# Design review: a minibinder for restriction endonuclease subunit S

The binder covers a broad surface on restriction endonuclease subunit S from Actinomycetes: an exposed strand edge, a largely hydrophobic loop, and helical faces where nonpolar side chains lie among arginines and lysines. Every structure and outcome here comes from computation, and none has been measured.

Target sequence: MLKNRGGIRPYSGPVPSSAIAFGKGDILLSNIRPYLQKIWLADFEGGCSNDVLVLRARPGYDSEFIYFQLRRGKFFEYVMQDVTGVKMPRGRKEHILGYPMLVASVDVRRRICDQARGYAIEIKRLEERLAELSGKKLECVQDLL

Starting binder, 90 residues: EIVETPPGEAPLSLVDENGEEEPFESQIFKLNLDDPEDYELLRYVLATEEIRANGIDVDVNDPDFDPDEYIDDEIYDEYLEKYKEYFENQ

Co-folded model of the target and the binder:
């Protein structure tokens, strides 16, 4: 089941009062040596060290979509752009909080299900919209940070 | 656009030791299927939709998790037609 948890080691016993609490669906990111890319989408609740950042999807957003996005090498390259320490580099929280993300809300997924019945008519509308030339803008936005 | 959220809303928060949340600053943008990372992200998202729709108990943290086990070409093509308006290529 959880063979390596992305290399994250939550407390296995009673949670110390100094621990950061996490729940199911939280994303745990080790802030020590970000190039090791230690990240875990939690499937149980617990507590973790202050060296682990606990990231929580806000209401209306899908933590799995966010997790898949953050586990990409581009995210960790972004984190490494602004670190403290030489032997044990640590990402800076303020820099990490500025990472631009692709997001799809729960409302987007629900709309997908609701439109299934009128689908044939929407195909023609969607074909016209896909003619937009925006691929370079998306990559540029991701690269600005 | 459905993929977009209002400006200034963050999808993610950092949780501190007191349980308090500090929101990310984020921008919403459309997927670009000519970007291999965006294409792969889409396949993972669609796989989790199928997993949830069918009540499958799968660990997405498993390094062996393969979205292609849950998304075949027919399902993928169906989703592409449904969501053409959210893609920036062409």
């Amino acid at each position: 089941m959880l063979k390596n948890r992305g290399g994250i080691r939550p407390y296995s016993g009673p949670v110390p009062s100094s621990a950061i609490a996490f729940g199911k669906g939280d994303i745990l990111l080790s802030n020590i040596r970000p190039y090791l890319q230690k990240i875990w989408l939690a499937d149980f609740e617990g507590g973790c060290s202050n060296d682990v950042l606990v990231l929580r999807a806000r209401p209306g957003y899908d933590s799995e979509f966010i997790y898949f996005q953050l586990r990409r090498g581009k995210f960790f390259e972004y984190v490494m752009q602004d670190v403290t320490g030489v032997k044990m580099p640590r990402g800076r929280k303020e820099h990490i909080l500025g990472y631009p993300m692709l997001v799809a809300s729960v409302d987007v997924r629900r709309r997908i299900c609701d439109q299934a019945r009128g689908y044939a008519i929407e195909i023609k509308r969607l074909e016209e919209r896909l003619a937009e030339l925006s691929g370079k803008k998306l990559e540029c936005v991701q690269d600005l940070l | 656009e459905i993929v977009e959220t209002p400006p200034g809303e963050a999808p993610l928060s950092l949780v501190d030791e007191n349980g308090e949340e500090e929101p990310f600053e984020s921008q919403i943008f459309k997927l670009n299927l000519d970007d291999p990372e965006d294409y792969e992200l889409l396949r993972y998202v669609l796989a989790t939709e199928e997993i949830r729709a069918n009540g499958i108990d799968v660990d997405v943290n498993d390094p062996d998790f393969d979205p292609d086990e849950y998304i075949d070409d027919e399902i993928y093509d169906e989703y592409l037609e449904k969501y053409k308006e959210y893609f920036e290529n062409q």

Each candidate is built from the best design so far, called the parent, and compared with it.

## Candidate 1: N32L

The binder bearing N32L is predicted to stick to the target worse than the parent. Binder Asn32 sits in a loop with no steady target contact, and the leucine variant cannot be placed with confidence. The contacts do not explain the decline, and Asn32 stays.

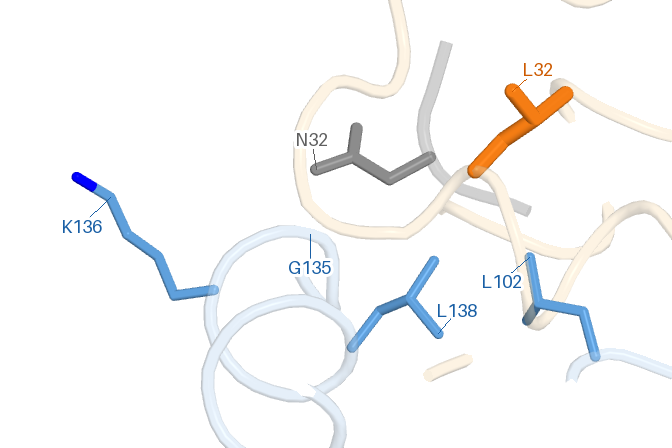
N32L laid onto the parent's pose near target Leu102, Gly135, Lys136 and Leu138, with the old side chain gray, the new one orange and target residues blue. Here and below, any dashes link polar atoms that lie close in one sampled model; a bond that most other predictions lack is treated as absent in the text.

## Candidate 2: S26G, Q27K and K82L

The computed verdict on S26G, Q27K and K82L is strongly beneficial. In the binder's second helix, Lys82 has no stable partner, whereas Leu82 nestles against target Ile112, Gln115, Ala116 and Tyr119, a mostly nonpolar patch that plausibly suits leucine.

In the binder's loop, Gln27 only grazes target Met101, while Lys27 forms a backbone hydrogen bond with it and rests on target Pro100. Binder position 26 stays marginal, and binder Glu50 gains a salt bridge to target Arg117. No swap can be credited alone, and all three carry forward.

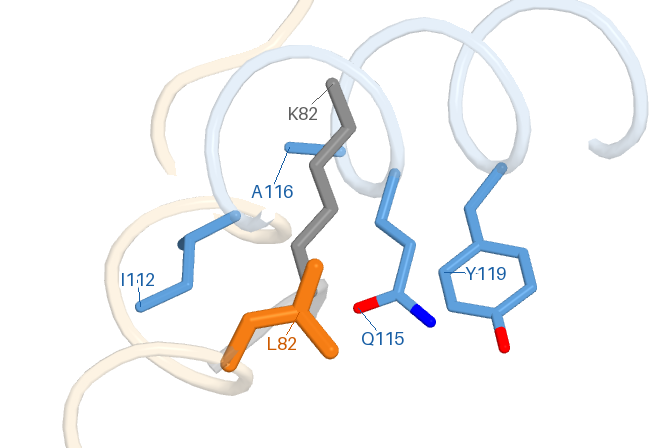
K82L with target Ile112, Gln115, Ala116 and Tyr119, the old binder laid onto the new pose.

## Candidate 3: P11W

The P11W variant, modelled with the target, appears to be a stronger binder. Binder Pro11, just before the first strand, bonds to the backbone of target Arg58 and lies against target Tyr61 and Val103. Tryptophan keeps these contacts and also reaches target Ile66 and Met101. The wider hydrophobic coverage may outweigh losses nearby, including binder Ala10's hydrogen bond to target Arg58. Trp11 joins the parent.

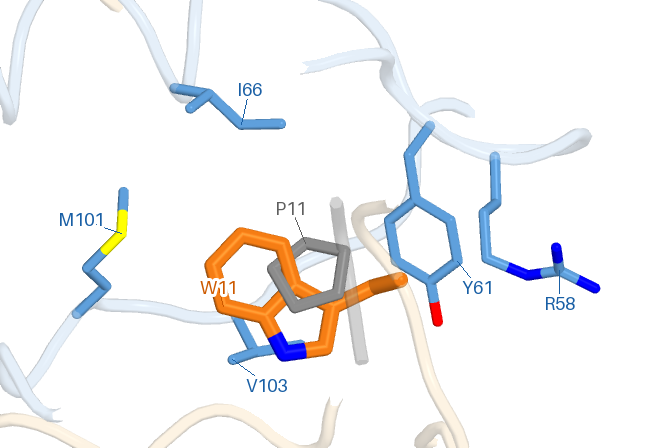
P11W among target Arg58, Tyr61, Ile66, Met101 and Val103.

## Candidate 4: W11P, V15I and F29M

If W11P, V15I and F29M go ahead, predicted binding roughly matches the parent's. Binder Pro11 gives up target Ile66, but binder Ala10 recovers its hydrogen bond. Ile15 in the binder's first strand and Met29 in its loop keep their predecessors' partners, as conservative hydrophobic swaps often do. Small effects may be cancelling, and the parent stays.

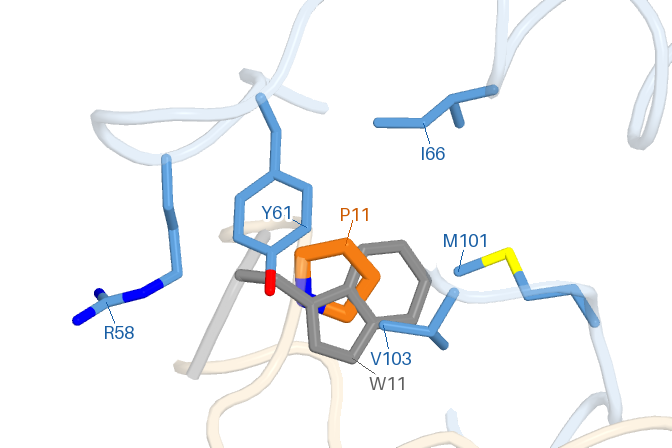
W11P beside target Arg58, Tyr61, Ile66, Met101 and Val103.

## Candidate 5: L82Q and Y83Q

With L82Q and Y83Q, the binder is predicted to hold the target far less well. In the parent, binder Leu82 and Tyr83 both meet target Ile112, and Leu82 extends along that helix to target Tyr119. The glutamine variant has no reliable bound arrangement. Polar amides probably cover this patch poorly, though the swaps cannot be separated. Neither is kept.

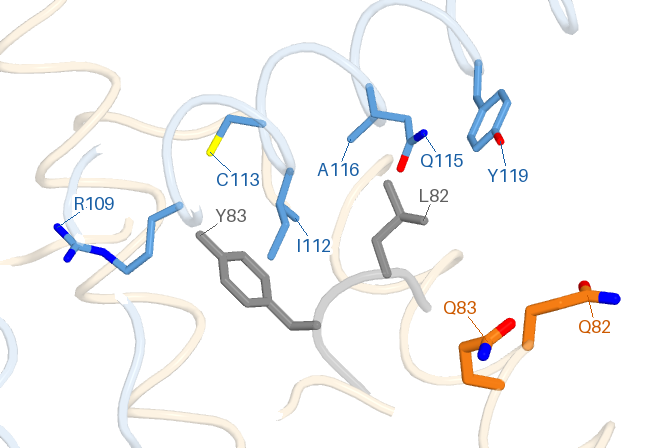
L82Q and Y83Q laid onto the parent's pose, near target Ile112, Gln115, Ala116 and Tyr119.

## Candidate 6: E22D and E50T

For E22D with E50T, the predicted effect is strongly detrimental. Glu50, in the binder's first helix, forms a salt bridge with target Arg117 that short, neutral threonine cannot replace. Glu22, in the binder's second strand, only brushes target Lys93, and aspartate has no steady contact. The lost charge pair is a plausible cause, although binder Val60 also leaves target Phe68. Both glutamates stay.

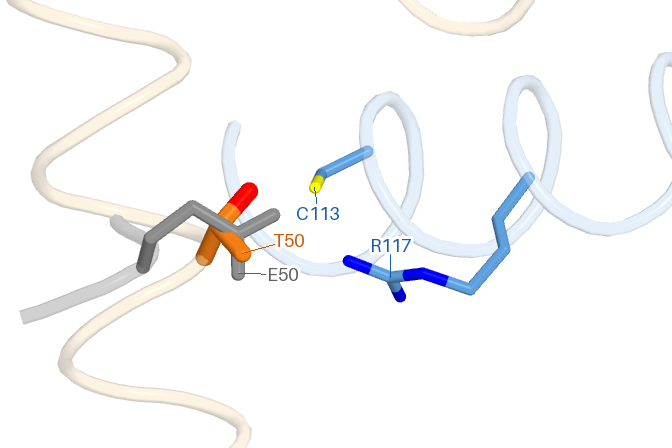
E50T near target Cys113 and Arg117.

## Candidate 7: F29Q and V45F

Modelled in the complex, the variant with F29Q and V45F seems to bind more strongly. Val45, in the binder's first helix, touches target Phe65, and the larger phenylalanine also reaches target Gln69 and Leu102, perhaps filling spare room. Binder Gln29 preserves the old ring's contacts with target Pro100, Met101 and Leu102, along with the backbone bond, so an aromatic appears unnecessary there. The swaps carry forward together.

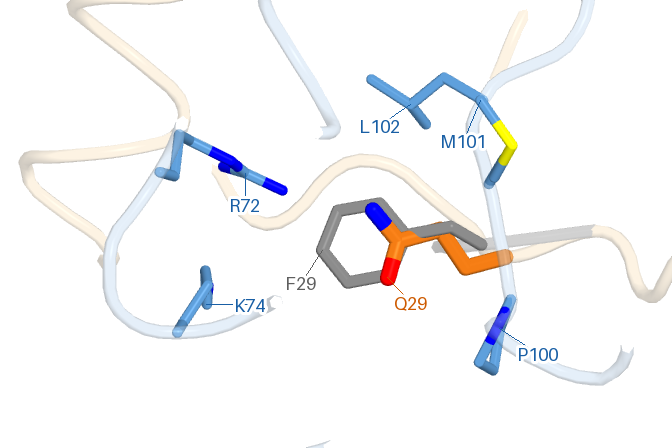
F29Q with target Arg72, Lys74, Pro100, Met101 and Leu102.

## Candidate 8: W11P, Q29E and L82F

If W11P, Q29E and L82F are made, the parent is expected to remain much the better binder. Binder Glu29 loses target Leu102 and the backbone bond to target Met101, while binder Pro11 and Phe82 keep their positions' partners. A charge beside the target's hydrophobic loop may be costly, or the ring may fit less comfortably than leucine. All three are dropped.

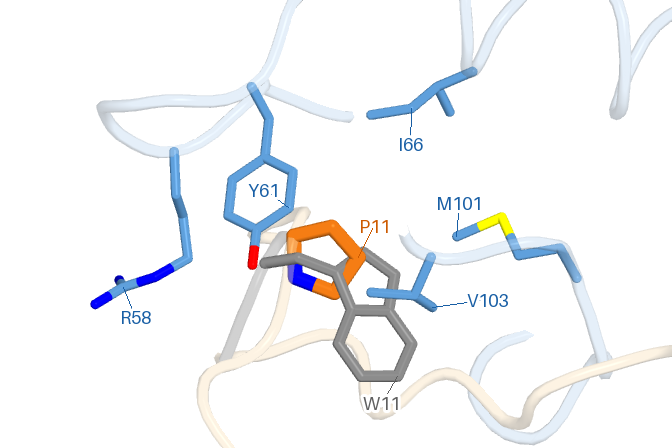
W11P near target Arg58, Tyr61, Ile66, Met101 and Val103.

## Candidate 9: V15S and K27L

The binder carrying V15S and K27L is predicted to stick far worse than the parent. Binder Ser15 keeps the strand pairing with target Val54 but loses valine's contacts with target Ile20 and Arg56, suggesting that nonpolar bulk matters alongside the backbone bond. Binder Leu27 retains lysine's contacts but removes a charge, which may also contribute. The parent is unchanged.

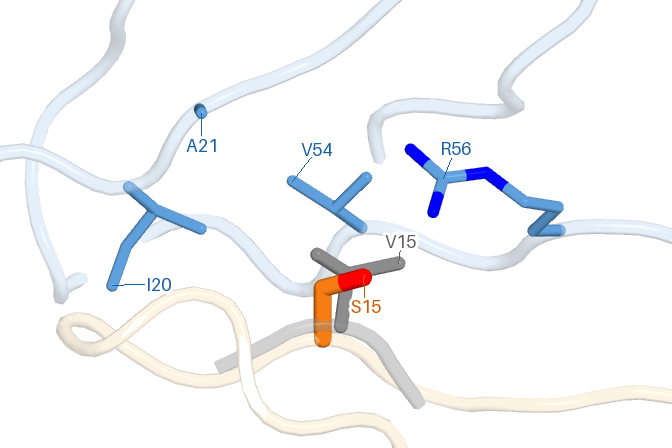
V15S beside target Ile20, Ala21, Val54 and Arg56.

## Candidate 10: Y83V and F87A

The computed verdict on Y83V and F87A is detrimental. From the binder's second helix, Tyr83 leans on target Arg109 and Ile112, and Phe87 on target Phe65, Leu102, Val103 and Ala104. Neither replacement keeps a steady contact, probably because both are too short to span the gap. The aromatics stay.

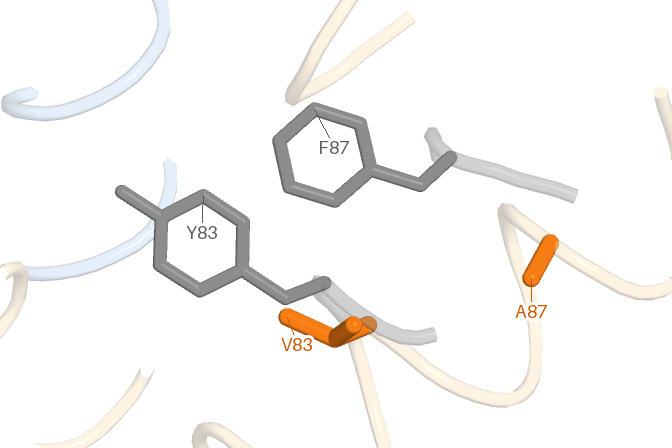
F87A and Y83V, the old binder laid onto the new pose, with no target residue close enough to draw.

## Candidate 11: E50R and F65M

The variant with E50R and F65M looks like a weaker binder when modelled. Binder Arg50 replaces the acidic partner of target Arg117 with a like charge and merely skims target Tyr119 and Ile123. In a binder loop, Met65 loses the ring's contact with target Phe68. Either loss could matter, and neither swap is kept.

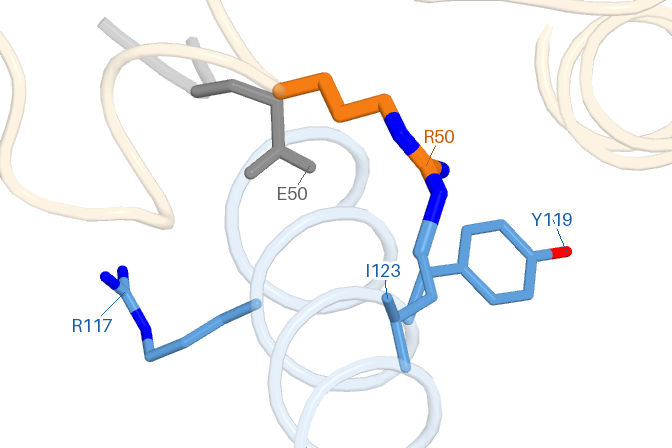
E50R near target Arg117, Tyr119 and Ile123.

## Candidate 12: I2V, E49K and I75E

If I2V, E49K and I75E go ahead, predicted binding falls far below the parent's. Near the binder's N terminus, residue 2 shifts from target Ile112 to Pro100. In the binder's helices, Lys49 loses target Cys113, and Glu75 loses target Arg117 and Ala120. Lysine may be unwelcome beside this arginine-rich helix, and glutamate is a poor substitute for isoleucine's nonpolar surface. The parent stays.

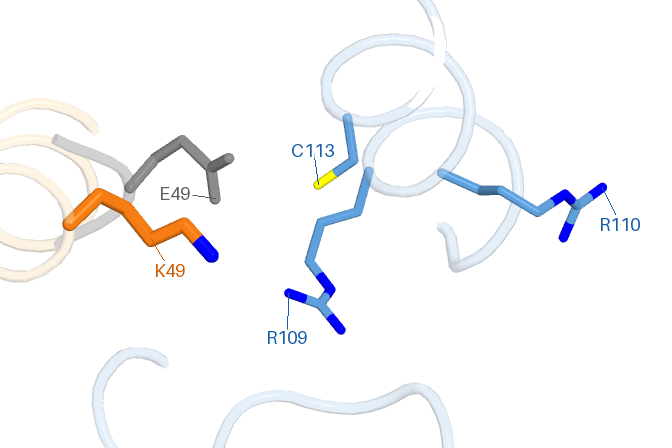
E49K with target Arg109, Arg110 and Cys113.

## Candidate 13: W11P, Q29Y and L82K

Bearing W11P, Q29Y and L82K, the binder is predicted to grip the target far less well. Binder Lys82 hydrogen-bonds to target Tyr119 but abandons target Ile112, Gln115 and Ala116. Binder Tyr29 keeps glutamine's contacts, and binder Pro11 trades target Val103 for Met101. Uncovering the helical patch is a likely contributor, consistent with candidate 5. None carries forward.

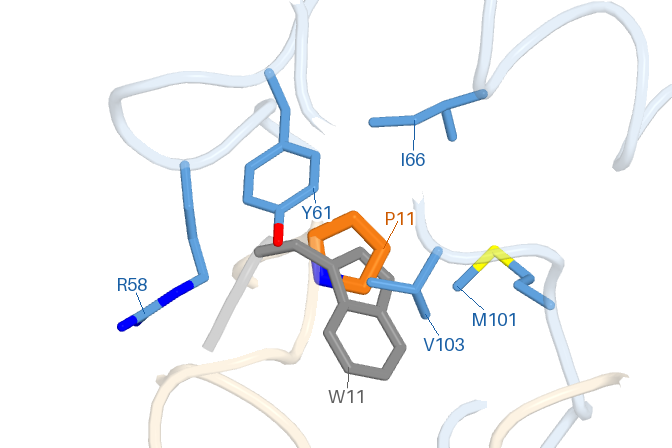
W11P among target Arg58, Tyr61, Ile66, Met101 and Val103.

## Candidate 14: V3I and L41F

For V3I with L41F, the prediction is strongly detrimental. Binder residue 3 is peripheral in either form. In the binder's first helix, Leu41 fits against target Phe68, Gln69 and Arg72, and phenylalanine exchanges the last for target Phe65. Neighbouring binder Phe45 loses target Gln69 and Leu102, which suggests crowding between the rings. Both swaps are dropped.

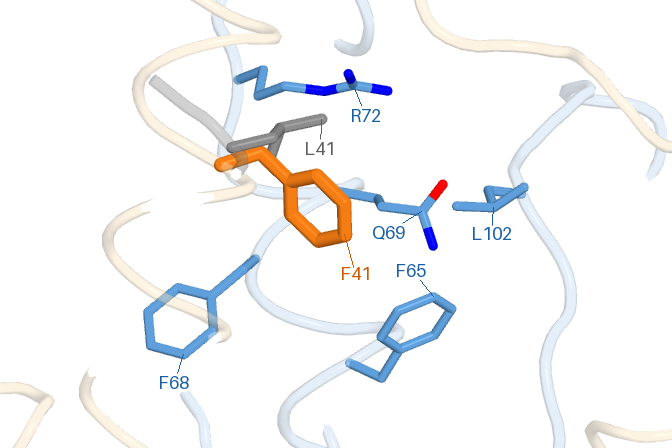
L41F beside target Phe65, Phe68, Gln69, Arg72 and Leu102.

## Candidate 15: F24L and K27V

Modelled against the target, the variant with F24L and K27V appears to bind more weakly. In the binder's loop, Phe24 spans target Leu55 and Leu97, whereas the smaller leucine reaches only the latter. Binder Val27 keeps lysine's contacts and adds target Gly98. Reduced hydrophobic coverage or the missing lysine could be responsible, and the parent stays.

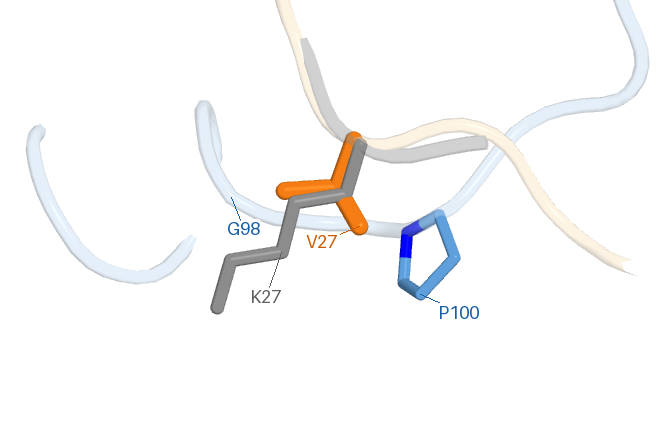
K27V near target Gly98 and Pro100.

## Candidate 16: W11P and L12A

If W11P and L12A go ahead, the parent is predicted to be outperformed as a binder. Binder Pro11 releases target Val103 but gains target Ile66 and Met101. Ala12, in the binder's first strand, keeps target Ile66 and also meets Met101, while binder Ala10 regains its bond to target Arg58.

Proline trails tryptophan in candidate 3, where binder Leu12 is present, so the smaller neighbour may let this segment settle more closely. L12A is not tested alone, and the pair carries forward.

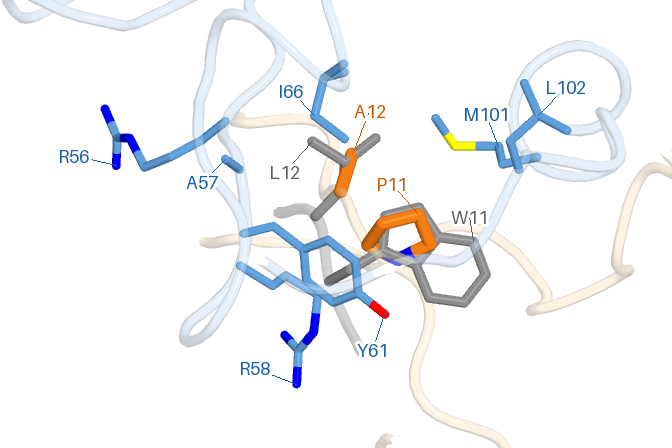
W11P and L12A with target Arg56, Arg58, Tyr61, Ile66 and Met101.

## Candidate 17: E37V and E74D

The binder bearing E37V and E74D is predicted to stick far worse than the parent. In the binder's first helix, Val37 still touches target Arg72 but cannot make glutamate's hydrogen bond to the backbone of target Gly73. In its second helix, Asp74 loses the salt bridge to target Lys124, suggesting that reach matters as well as charge. Neither is kept.

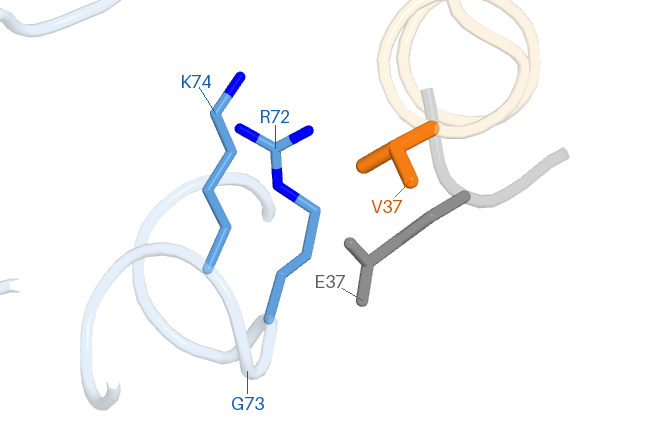
E37V beside target Arg72, Gly73 and Lys74.

## The resulting design: L12A, S26G, Q27K, F29Q, V45F and K82L

Candidate 16 is the best overall. It is predicted to bind far better than the starting design, and its interface is modelled with confidence.

Final sequence: EIVETPPGEAPASLVDENGEEEPFEGKIQKLNLDDPEDYELLRYFLATEEIRANGIDVDVNDPDFDPDEYIDDEIYDEYLELYKEYFENQ

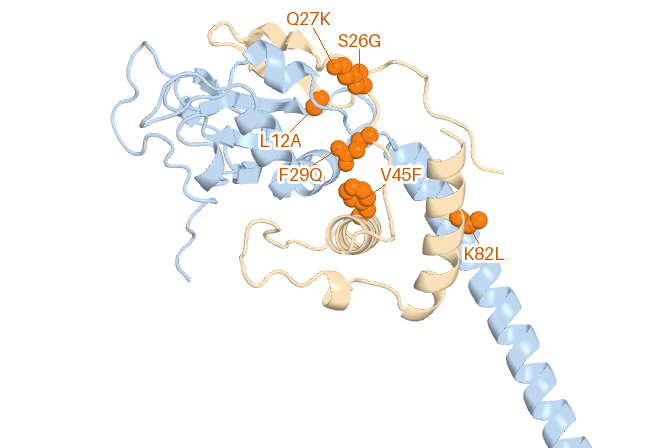
The whole final complex, target pale blue and binder pale orange, with side chains that differ from the start as orange spheres.

## What this target wants

The predictions favor backbone pairing supported by well-sized nonpolar side chains, though most evidence comes from combined swaps. Binder residues 11, 13 and 15 pair with target Arg58, Arg56 and Val54, while binder Lys27 and Gln29 bond to the backbone of target Met101. The favored binder has proline at 11 beside a small Ala12, valine or isoleucine at 15, phenylalanine at 24, lysine at 27 and an uncharged residue at 29.

On the binder's helices, the models favor Leu41 against target Phe68, Phe45 against target Phe65 and Leu102, nonpolar Ile75 and Leu82 around target Ala116, and aromatics at 83 and 87. Binder glutamates 49, 50 and 74 meet target Arg109, Arg117 and Lys124, and binder Glu37 reaches the target's backbone.

The predictions argue against shortening or reversing those acidic side chains, trimming the aromatics, or making binder positions 15, 75 and 82 polar. Extra bulk is no general remedy either, since candidates with phenylalanine at binder position 41 or 82 are predicted to bind far worse than their leucine-bearing parent.